# Editing a minibinder against a HicB family antitoxin

The target, a type II toxin-antitoxin system HicB family antitoxin from Planctomycetota: MLAEAGRIASTYSYVVEPSEEAGGYFGRTLELPYVMGDGRTQEACIDSVREATICAIATMLERGESPPEGATSPRSEQVNIRLTAMERLRIDLEARRAGFRSVSDYIRTAALRGTD

The starting binder, 83 residues long: DKEVIEQLKAFLAFLMDYVIKILENNDDDDEVDEELEDLLDQIQELYKRIESMKDADDEEIKKIRREIIKAFRNFQQLLRKIR

Modelled complex:
Amino acid sequence: MLAEAGRIASTYSYVVEPSEEAGGYFGRTLELPYVMGDGRTQEACIDSVREATICAIATMLERGESPPEGATSPRSEQVNIRLTAMERLRIDLEARRAGFRSVSDYIRTAALRGTD
Amino acid sequence: DKEVIEQLKAFLAFLMDYVIKILENNDDDDEVDEELEDLLDQIQELYKRIESMKDADDEEIKKIRREIIKAFRNFQQLLRKIR
Repeated sequence: MLAEAGRIASTYSYVVEPSEEAGGYFGRTLELPYVMGDGRTQEACIDSVREATICAIATMLERGESPPEGATSPRSEQVNIRLTAMERLRIDLEARRAGFRSVSDYIRTAALRGTD
Repeated sequence: DKEVIEQLKAFLAFLMDYVIKILENNDDDDEVDEELEDLLDQIQELYKRIESMKDADDEEIKKIRREIIKAFRNFQQLLRKIR
């Protein structure tokens, strides 16, 4: 239960903001907004929120509930494409113009931007 | 206002469930069990207070949020004793 909860929590997004009430930073979990944490530094705050999230997910799993799908799920999928020489050149140029150092990052970003 | 109160109630409910579960499964250290029982009493009192705050202003909400965060810090410290 805790190992599975930790795996799911690793795909979640955490929001951190400065807070005097929290003694530095206040955090919450985007996928589970009622889950909170705090810390003197951003890193400590994220660790606190992550620990609380793991506990919350473990509770949900024990009750037979399905936790939300994480917004930052790992990139485990690969798609292979073939390009003409001109297509590759044009994509390389566009990645450079857009400020990307990786063609893969550029392609992923461009494809997810919406309609082509 | 009402969304914040409901989120705080949900957080407290989650904490209560977790502490109760630890108490049911942890019989190693009487001192830790007493601290967990004290923490559970604190969380239950905070839950009763927030239920009575249906029309509370922003300052009352900030005060109880601070107390809930302190209860959560105590919870984290106790978790480290248990592993």

The binder's helix 1 lies across the target's Pro33 to Met36 and a helical surface bearing Cys55, Ala56, Glu62 and Arg63. Its helix 3 covers the target's Phe26, Gly37 and Ala52, bordered by Glu21, Asp38, Ser48 and Glu51.

All structures and binding effects here are computed predictions, not experimental results. Each design edits the running best, initially the starting binder, and is compared with it.

## Design 1: p.Phe75Met

The binder's Phe75, in helix 3, has no steady contact with the target. Replacing it with methionine is predicted to boost binding greatly, and this design becomes the running best.

Met75 makes no steady contact either, but the binder's Phe72 gains packing against the target's Glu51 and Cys55, while its Lys21 loses packing on target Glu62. The effect is probably indirect: a slimmer, flexible side chain may let helix 3 settle differently.

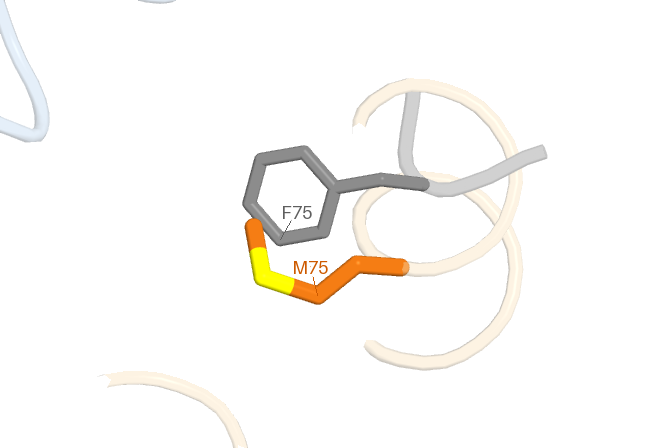
The p.Phe75Met edit, with the old side chain gray and the new one orange; target residues, blue in the close-ups, are too distant to appear here. Dashes in these pictures mark polar contacts in a single prediction; the text goes by what most predictions agree on, which may be fewer bonds.

## Design 2: p.Phe72Tyr

The binder's Phe72 rests on the target's Glu51, Ala52 and Cys55. Adding a hydroxyl to its ring is predicted to diminish binding sharply, so the edit is dropped.

The complex cannot be modelled reliably. In this version of the binder, the hydroxyl may lack room or a hydrogen-bond partner.

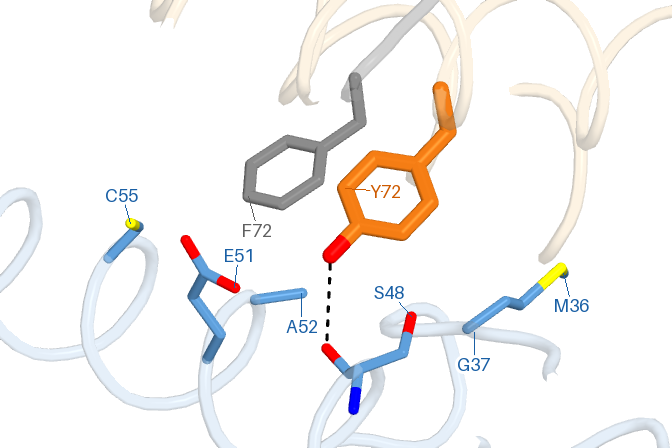
The p.Phe72Tyr edit near target Met36, Ser48, Glu51, Ala52 and Cys55.

## Design 3: p.Gln7Phe, p.Lys21Tyr, p.Lys62Asn, p.Arg65Ile

In the binder's helix 1, Gln7 lies against target Pro33 and Tyr34, and Lys21 forms a salt bridge with target Glu62. In helix 3, Lys62 touches target Glu21, and Arg65 covers target Phe26 and Met36. Together the edits are predicted to diminish binding severely, and none is kept.

No dependable placement emerges. Removing three positive charges near an acidic surface could hurt, but this design cannot separate the edits.

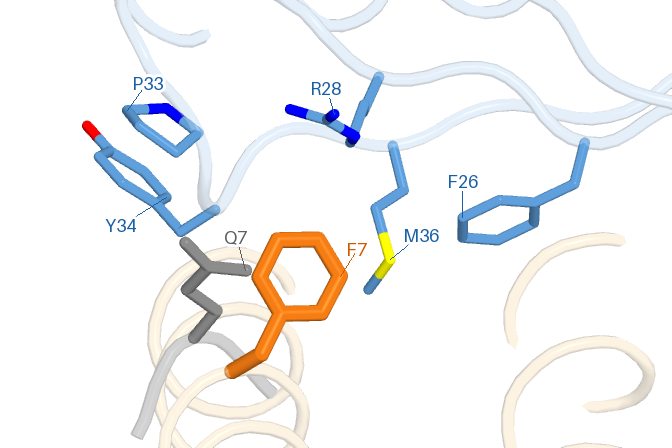
The p.Gln7Phe edit near target Phe26, Arg28, Pro33, Tyr34 and Met36.

## Design 4: p.Lys21Ile

Isoleucine replaces the binder's Lys21, the salt-bridge partner of target Glu62. Predicted binding is about the same, and the running best stands.

Ile21 packs against the target's Thr59 and Glu62. Elsewhere, binder Asp17 leans on target Arg63, and binder Arg66 pairs with target Glu21. These gains plausibly offset the lost charge pair.

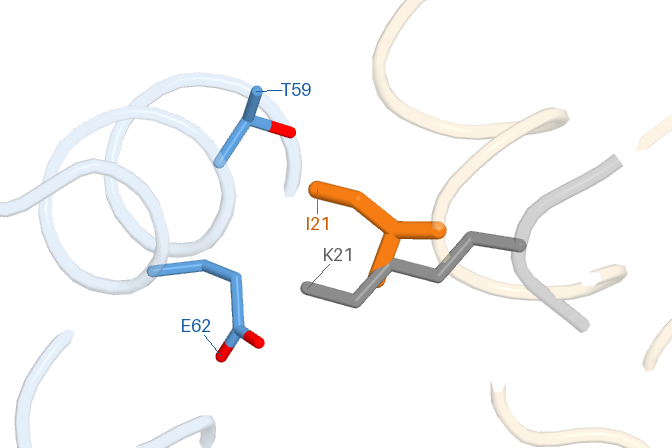
The p.Lys21Ile edit beside target Thr59 and Glu62.

## Design 5: p.Tyr18Ser

The binder's Tyr18, in helix 1, sits against target Cys55. A serine here is predicted to diminish binding and is not retained.

Ser18 only grazes target Thr59. It is probably too short to cover Cys55, and a new salt bridge between binder Arg80 and target Glu51 does not appear to compensate.

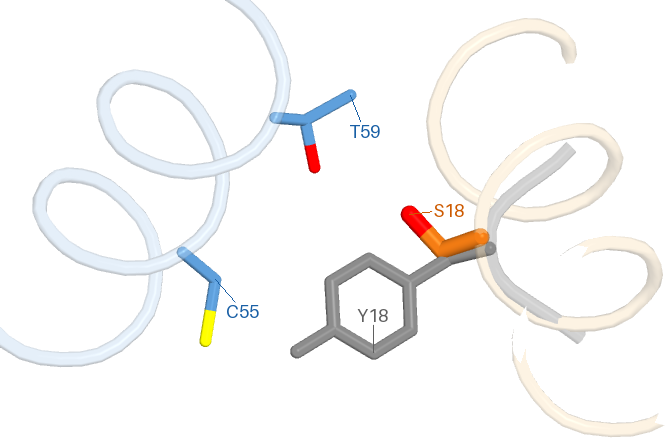
The p.Tyr18Ser edit beside target Cys55 and Thr59.

## Design 6: p.Arg65Leu

The binder's Arg65 stretches over the target's Phe26 and Met36. Leucine in its place is predicted to diminish binding greatly, leaving the running best as it is.

The binder's position becomes uncertain. Although leucine suits nonpolar neighbors, it lacks arginine's reach and the charge that could complement nearby target Glu21, which may explain the loss.

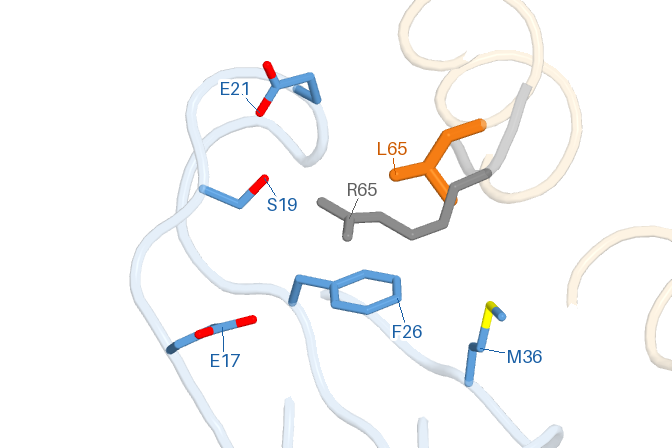
The p.Arg65Leu edit near target Glu17, Ser19, Glu21, Phe26 and Met36.

## Design 7: p.Arg65Leu, p.Ile69Val, p.Phe72Ala, p.Gln76Arg

These edits run along the binder's helix 3. Arg65 contacts target Phe26 and Met36; Ile69 covers both, plus Gly37 and Asp38; Phe72 meets target Glu51, Ala52 and Cys55; and Gln76 brushes Glu51. The set is predicted to diminish binding steeply and is discarded.

There is no reliable model of the complex. Design 6 suggests that p.Arg65Leu is enough to cause this, and shrinking positions 69 and 72 could also hollow out the interface.

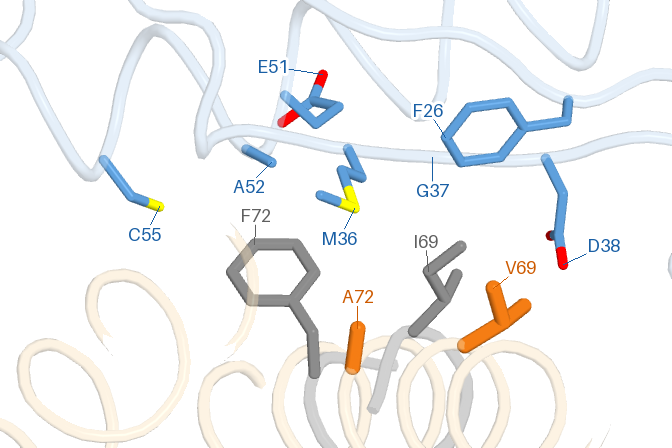
The p.Ile69Val and p.Phe72Ala edits laid onto the earlier design's pose, near target Phe26, Met36, Asp38, Glu51, Ala52 and Cys55.

## Design 8: p.Gln7Phe

The binder's Gln7 lies along the target loop at Pro33 and Tyr34. On its own, phenylalanine here is predicted to diminish binding heavily, so glutamine stays.

No convincing pose is found. A rigid ring may crowd the loop, and it cannot hydrogen-bond as glutamine can. This edit alone could account for design 3.

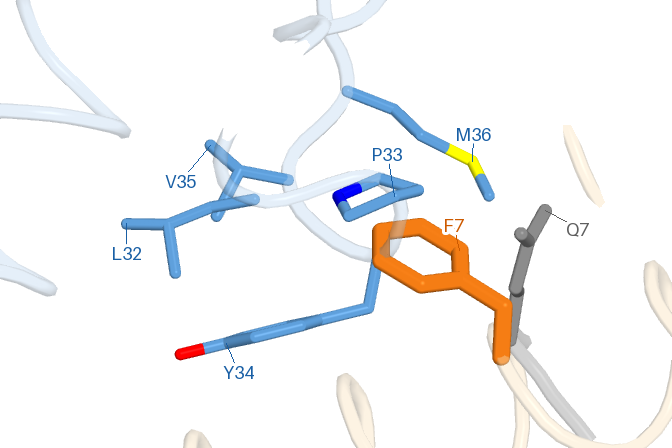
The p.Gln7Phe edit laid onto the earlier design's pose, along target Leu32 to Met36.

## Design 9: p.Ala10Lys, p.Lys21Arg, p.Phe72Leu

The binder's Ala10 touches target Tyr34, its Lys21 pairs with target Glu62, and its Phe72 rests on target Glu51, Ala52 and Cys55. This combination is predicted to diminish binding by a wide margin and is set aside.

Lys10 and Arg21 keep the old partners, but Leu72 contacts only target Gly37. Binder Phe14 loses target Tyr34, and binder Arg65 and Ile69 lose target Met36. Despite a new hydrogen bond from binder Gln76 to target Ser48, the central packing seems to loosen.

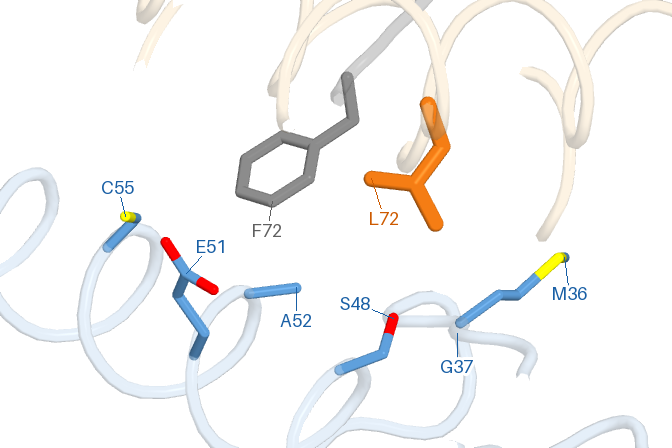
The p.Phe72Leu edit near target Met36, Gly37, Glu51, Ala52 and Cys55.

## Design 10: p.Ala10Lys

Here lysine replaces the binder's Ala10, next to target Tyr34, with no other change. The edit is predicted to leave binding essentially unchanged and is not adopted.

Lys10 still packs on Tyr34, whose backbone gains a hydrogen bond from binder Gln7. The position seems to have room to spare. Since Arg21 kept its salt bridge in design 9, p.Phe72Leu is the likeliest cause of that result, though it is not isolated.

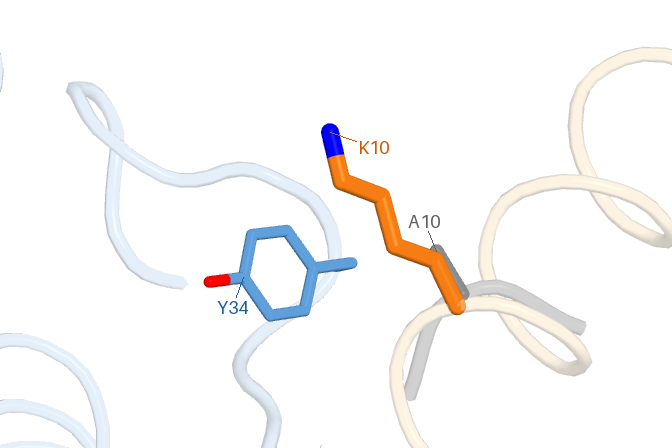
The p.Ala10Lys edit beside target Tyr34.

## Design 11: p.Phe11Ile, p.Phe72His, p.Arg73Ser

The binder's Phe11 spans target Tyr34, Val35 and Met36, and its Phe72 lies on target Glu51, Ala52 and Cys55. Its Arg73 holds target Asp38 through a salt bridge and a backbone hydrogen bond. Changing all three is predicted to diminish binding drastically, and the running best remains.

The binder finds no well-defined position. Losing a broad ring, making another polar and removing a charge pair could each contribute.

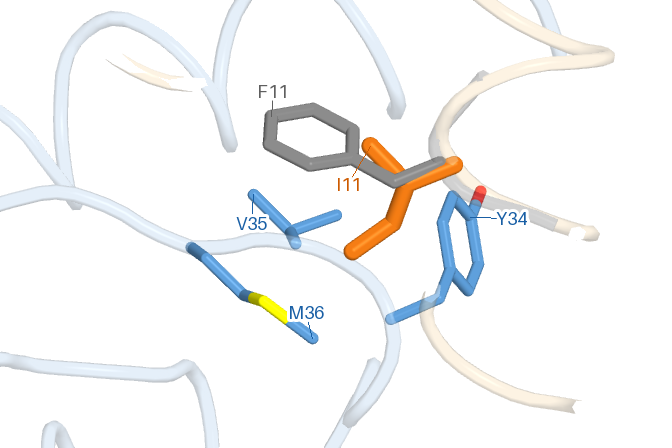
The p.Phe11Ile edit laid onto the earlier design's pose, against target Tyr34, Val35 and Met36.

## Design 12: p.Leu8Gln, p.Phe14Met, p.Ile69Leu

The binder's Leu8 touches target Met36, and its Phe14 meets target Tyr34, Cys55 and Ala56. Its Ile69 covers target Phe26 and Met36 to Asp38. The three edits are predicted to boost binding and are carried forward in a new running best.

Gln8 barely reaches Met36, Met14 keeps Cys55 and Ala56, and Leu69 keeps its predecessor's partners. Binder Phe11 gains target Ala52, while binder Gln7 and Phe72 lose target Pro33 and Cys55, respectively. The nonpolar center may fit more comfortably, but the contacts do not clearly explain the gain or single out an edit.

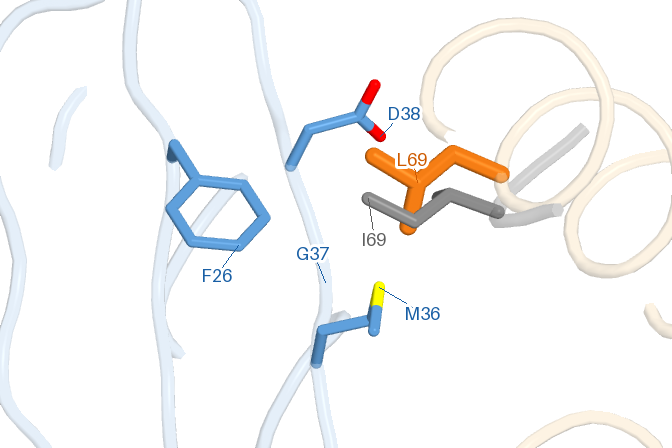
The p.Ile69Leu edit over target Phe26, Met36, Gly37 and Asp38.

## Design 13: p.Tyr18Gln, p.Arg65Lys, p.Leu69Asn

The binder's Tyr18 rests on target Cys55. Its Arg65 now pairs with target Glu21 while covering Phe26 and Met36, a patch shared with binder Leu69. These replacements are predicted to diminish binding strongly and go no further.

The modelled placement is unreliable. Lysine preserves the charge at position 65, so polar amides facing nonpolar surfaces are a plausible cause, though arginine's shape may matter too.

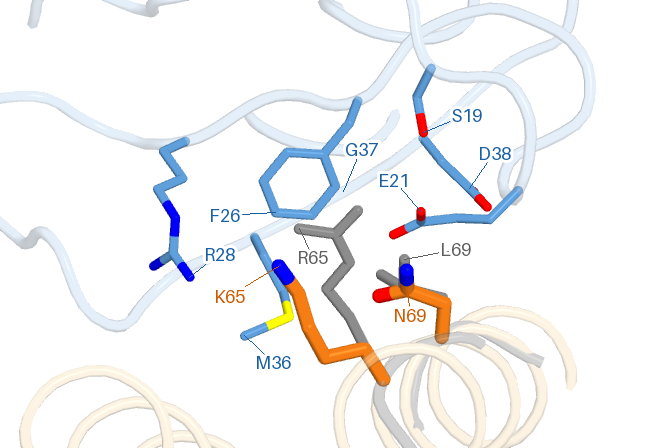
The p.Leu69Asn and p.Arg65Lys edits laid onto the earlier design's pose, near target Glu21, Phe26, Arg28, Met36 and Asp38.

## Design 14: p.Met14Trp

The binder's Met14 fits against the target's Cys55 and Ala56. With tryptophan, binding is predicted to diminish greatly, so methionine is retained.

No trustworthy complex results. Both phenylalanine and methionine fit here, which suggests that the larger double ring exceeds the available space.

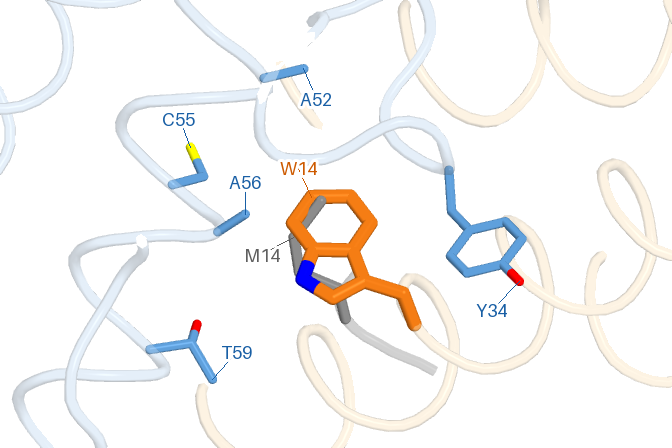
The p.Met14Trp edit near target Tyr34, Ala52, Cys55, Ala56 and Thr59.

## Design 15: p.Val4Glu, p.Lys21Ile, p.Asn25Lys, p.Gln76Arg

The binder's Val4 and Asn25, toward opposite ends of helix 1, make no steady target contact. Its Lys21 pairs with target Glu62, and its Gln76 skims target Glu51. The group is predicted to boost binding, and the result becomes the running best.

Binder Glu4, Lys25 and Arg76 form salt bridges with target Arg28, Glu62 and Glu51, respectively, and Arg76 also packs on target Ser48. Ile21 lies against target Thr59 and Glu62, and binder Met14 gains target Tyr34. Charge matching at the rim probably helps, despite binder Arg65 sitting near the like-charged target Arg28. Ile21 alone made little difference earlier, but here Lys25 takes over the salt bridge it gives up. No edit can be credited individually.

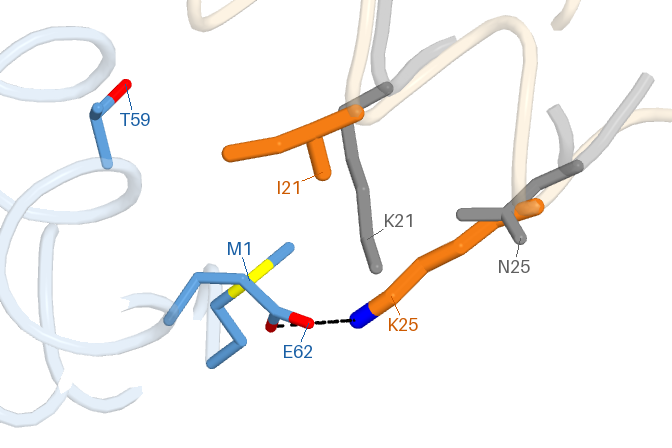
The p.Lys21Ile and p.Asn25Lys edits near target Met1, Thr59 and Glu62.

## Design 16: p.Phe72Tyr

The binder's Phe72 now contacts target Glu51 and Ala52. This time tyrosine is predicted to have little effect on binding, and it is not carried forward.

Tyr72 packs on the target's Ser48 and Ala52 and hydrogen-bonds to their backbone. The contrast with design 2 suggests that the intervening edits let the hydroxyl find partners that repay the cost of burying it.

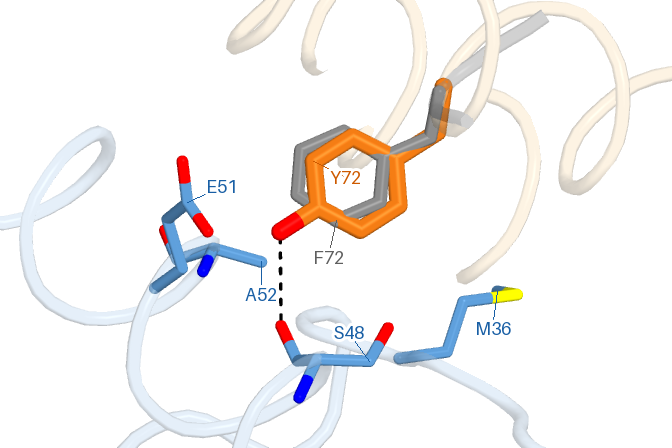
The p.Phe72Tyr edit near target Met36, Ser48, Glu51 and Ala52.

## Design 17: p.Arg66Gln

The binder's Arg66, in helix 3, only just touches target Glu21. Glutamine leaves predicted binding roughly level, and the running best holds.

Gln66 packs against Glu21. The lost charge is probably dispensable because binder Arg65 already pairs with that glutamate.

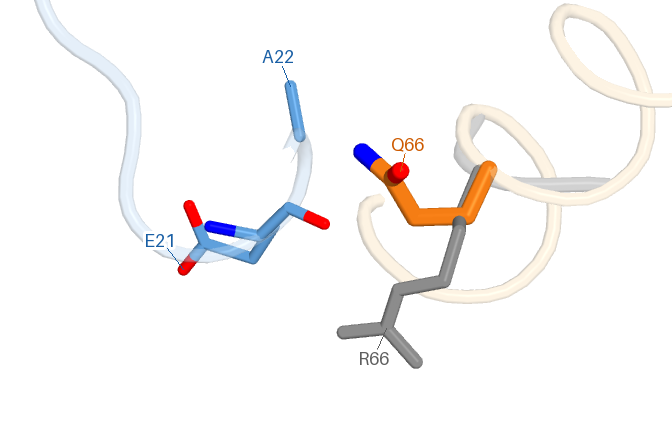
The p.Arg66Gln edit beside target Glu21 and Ala22.

## The best design

Design 15 is the best overall: DKEEIEQQKAFLAMLMDYVIIILEKNDDDDEVDEELEDLLDQIQELYKRIESMKDADDEEIKKIRREILKAFRNMRQLLRKIR

It carries p.Val4Glu, p.Leu8Gln, p.Phe14Met, p.Lys21Ile, p.Asn25Lys, p.Ile69Leu, p.Phe75Met and p.Gln76Arg. Together they are predicted to boost binding greatly over the starting binder, with a confidently modelled interface.

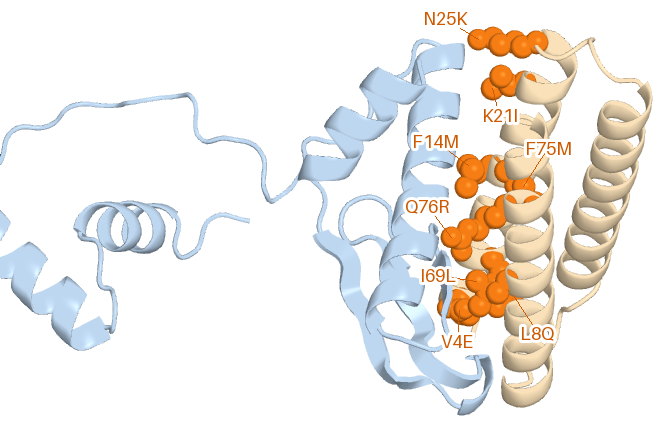
The final complex, with the target pale blue, the binder pale orange and side chains that differ from the start as orange spheres.

## What this target wants from a binder

The predictions favor a closely fitted nonpolar center. Binder Phe11 and Leu69 cover the target surface around Met36, while Met14 and Tyr18 cover its Cys55. Position 72 appears to need an aromatic ring against target Ala52, with tyrosine tolerated only in the later setting. Behind these, methionine is preferred to phenylalanine at position 75.

At the rim, the predictions favor complementary charges: binder Glu4 and Asp17 opposite target Arg28 and Arg63, and binder Lys25, Arg65, Arg73 and Arg76 opposite target Glu62, Glu21, Asp38 and Glu51. Binder positions 10, 21 and 66 allow some variation.

Single edits argue against phenylalanine at binder position 7, tryptophan at 14, serine at 18 and leucine at 65. Combined edits suggest, less firmly, avoiding smaller or more polar side chains at 11, 69 and 72.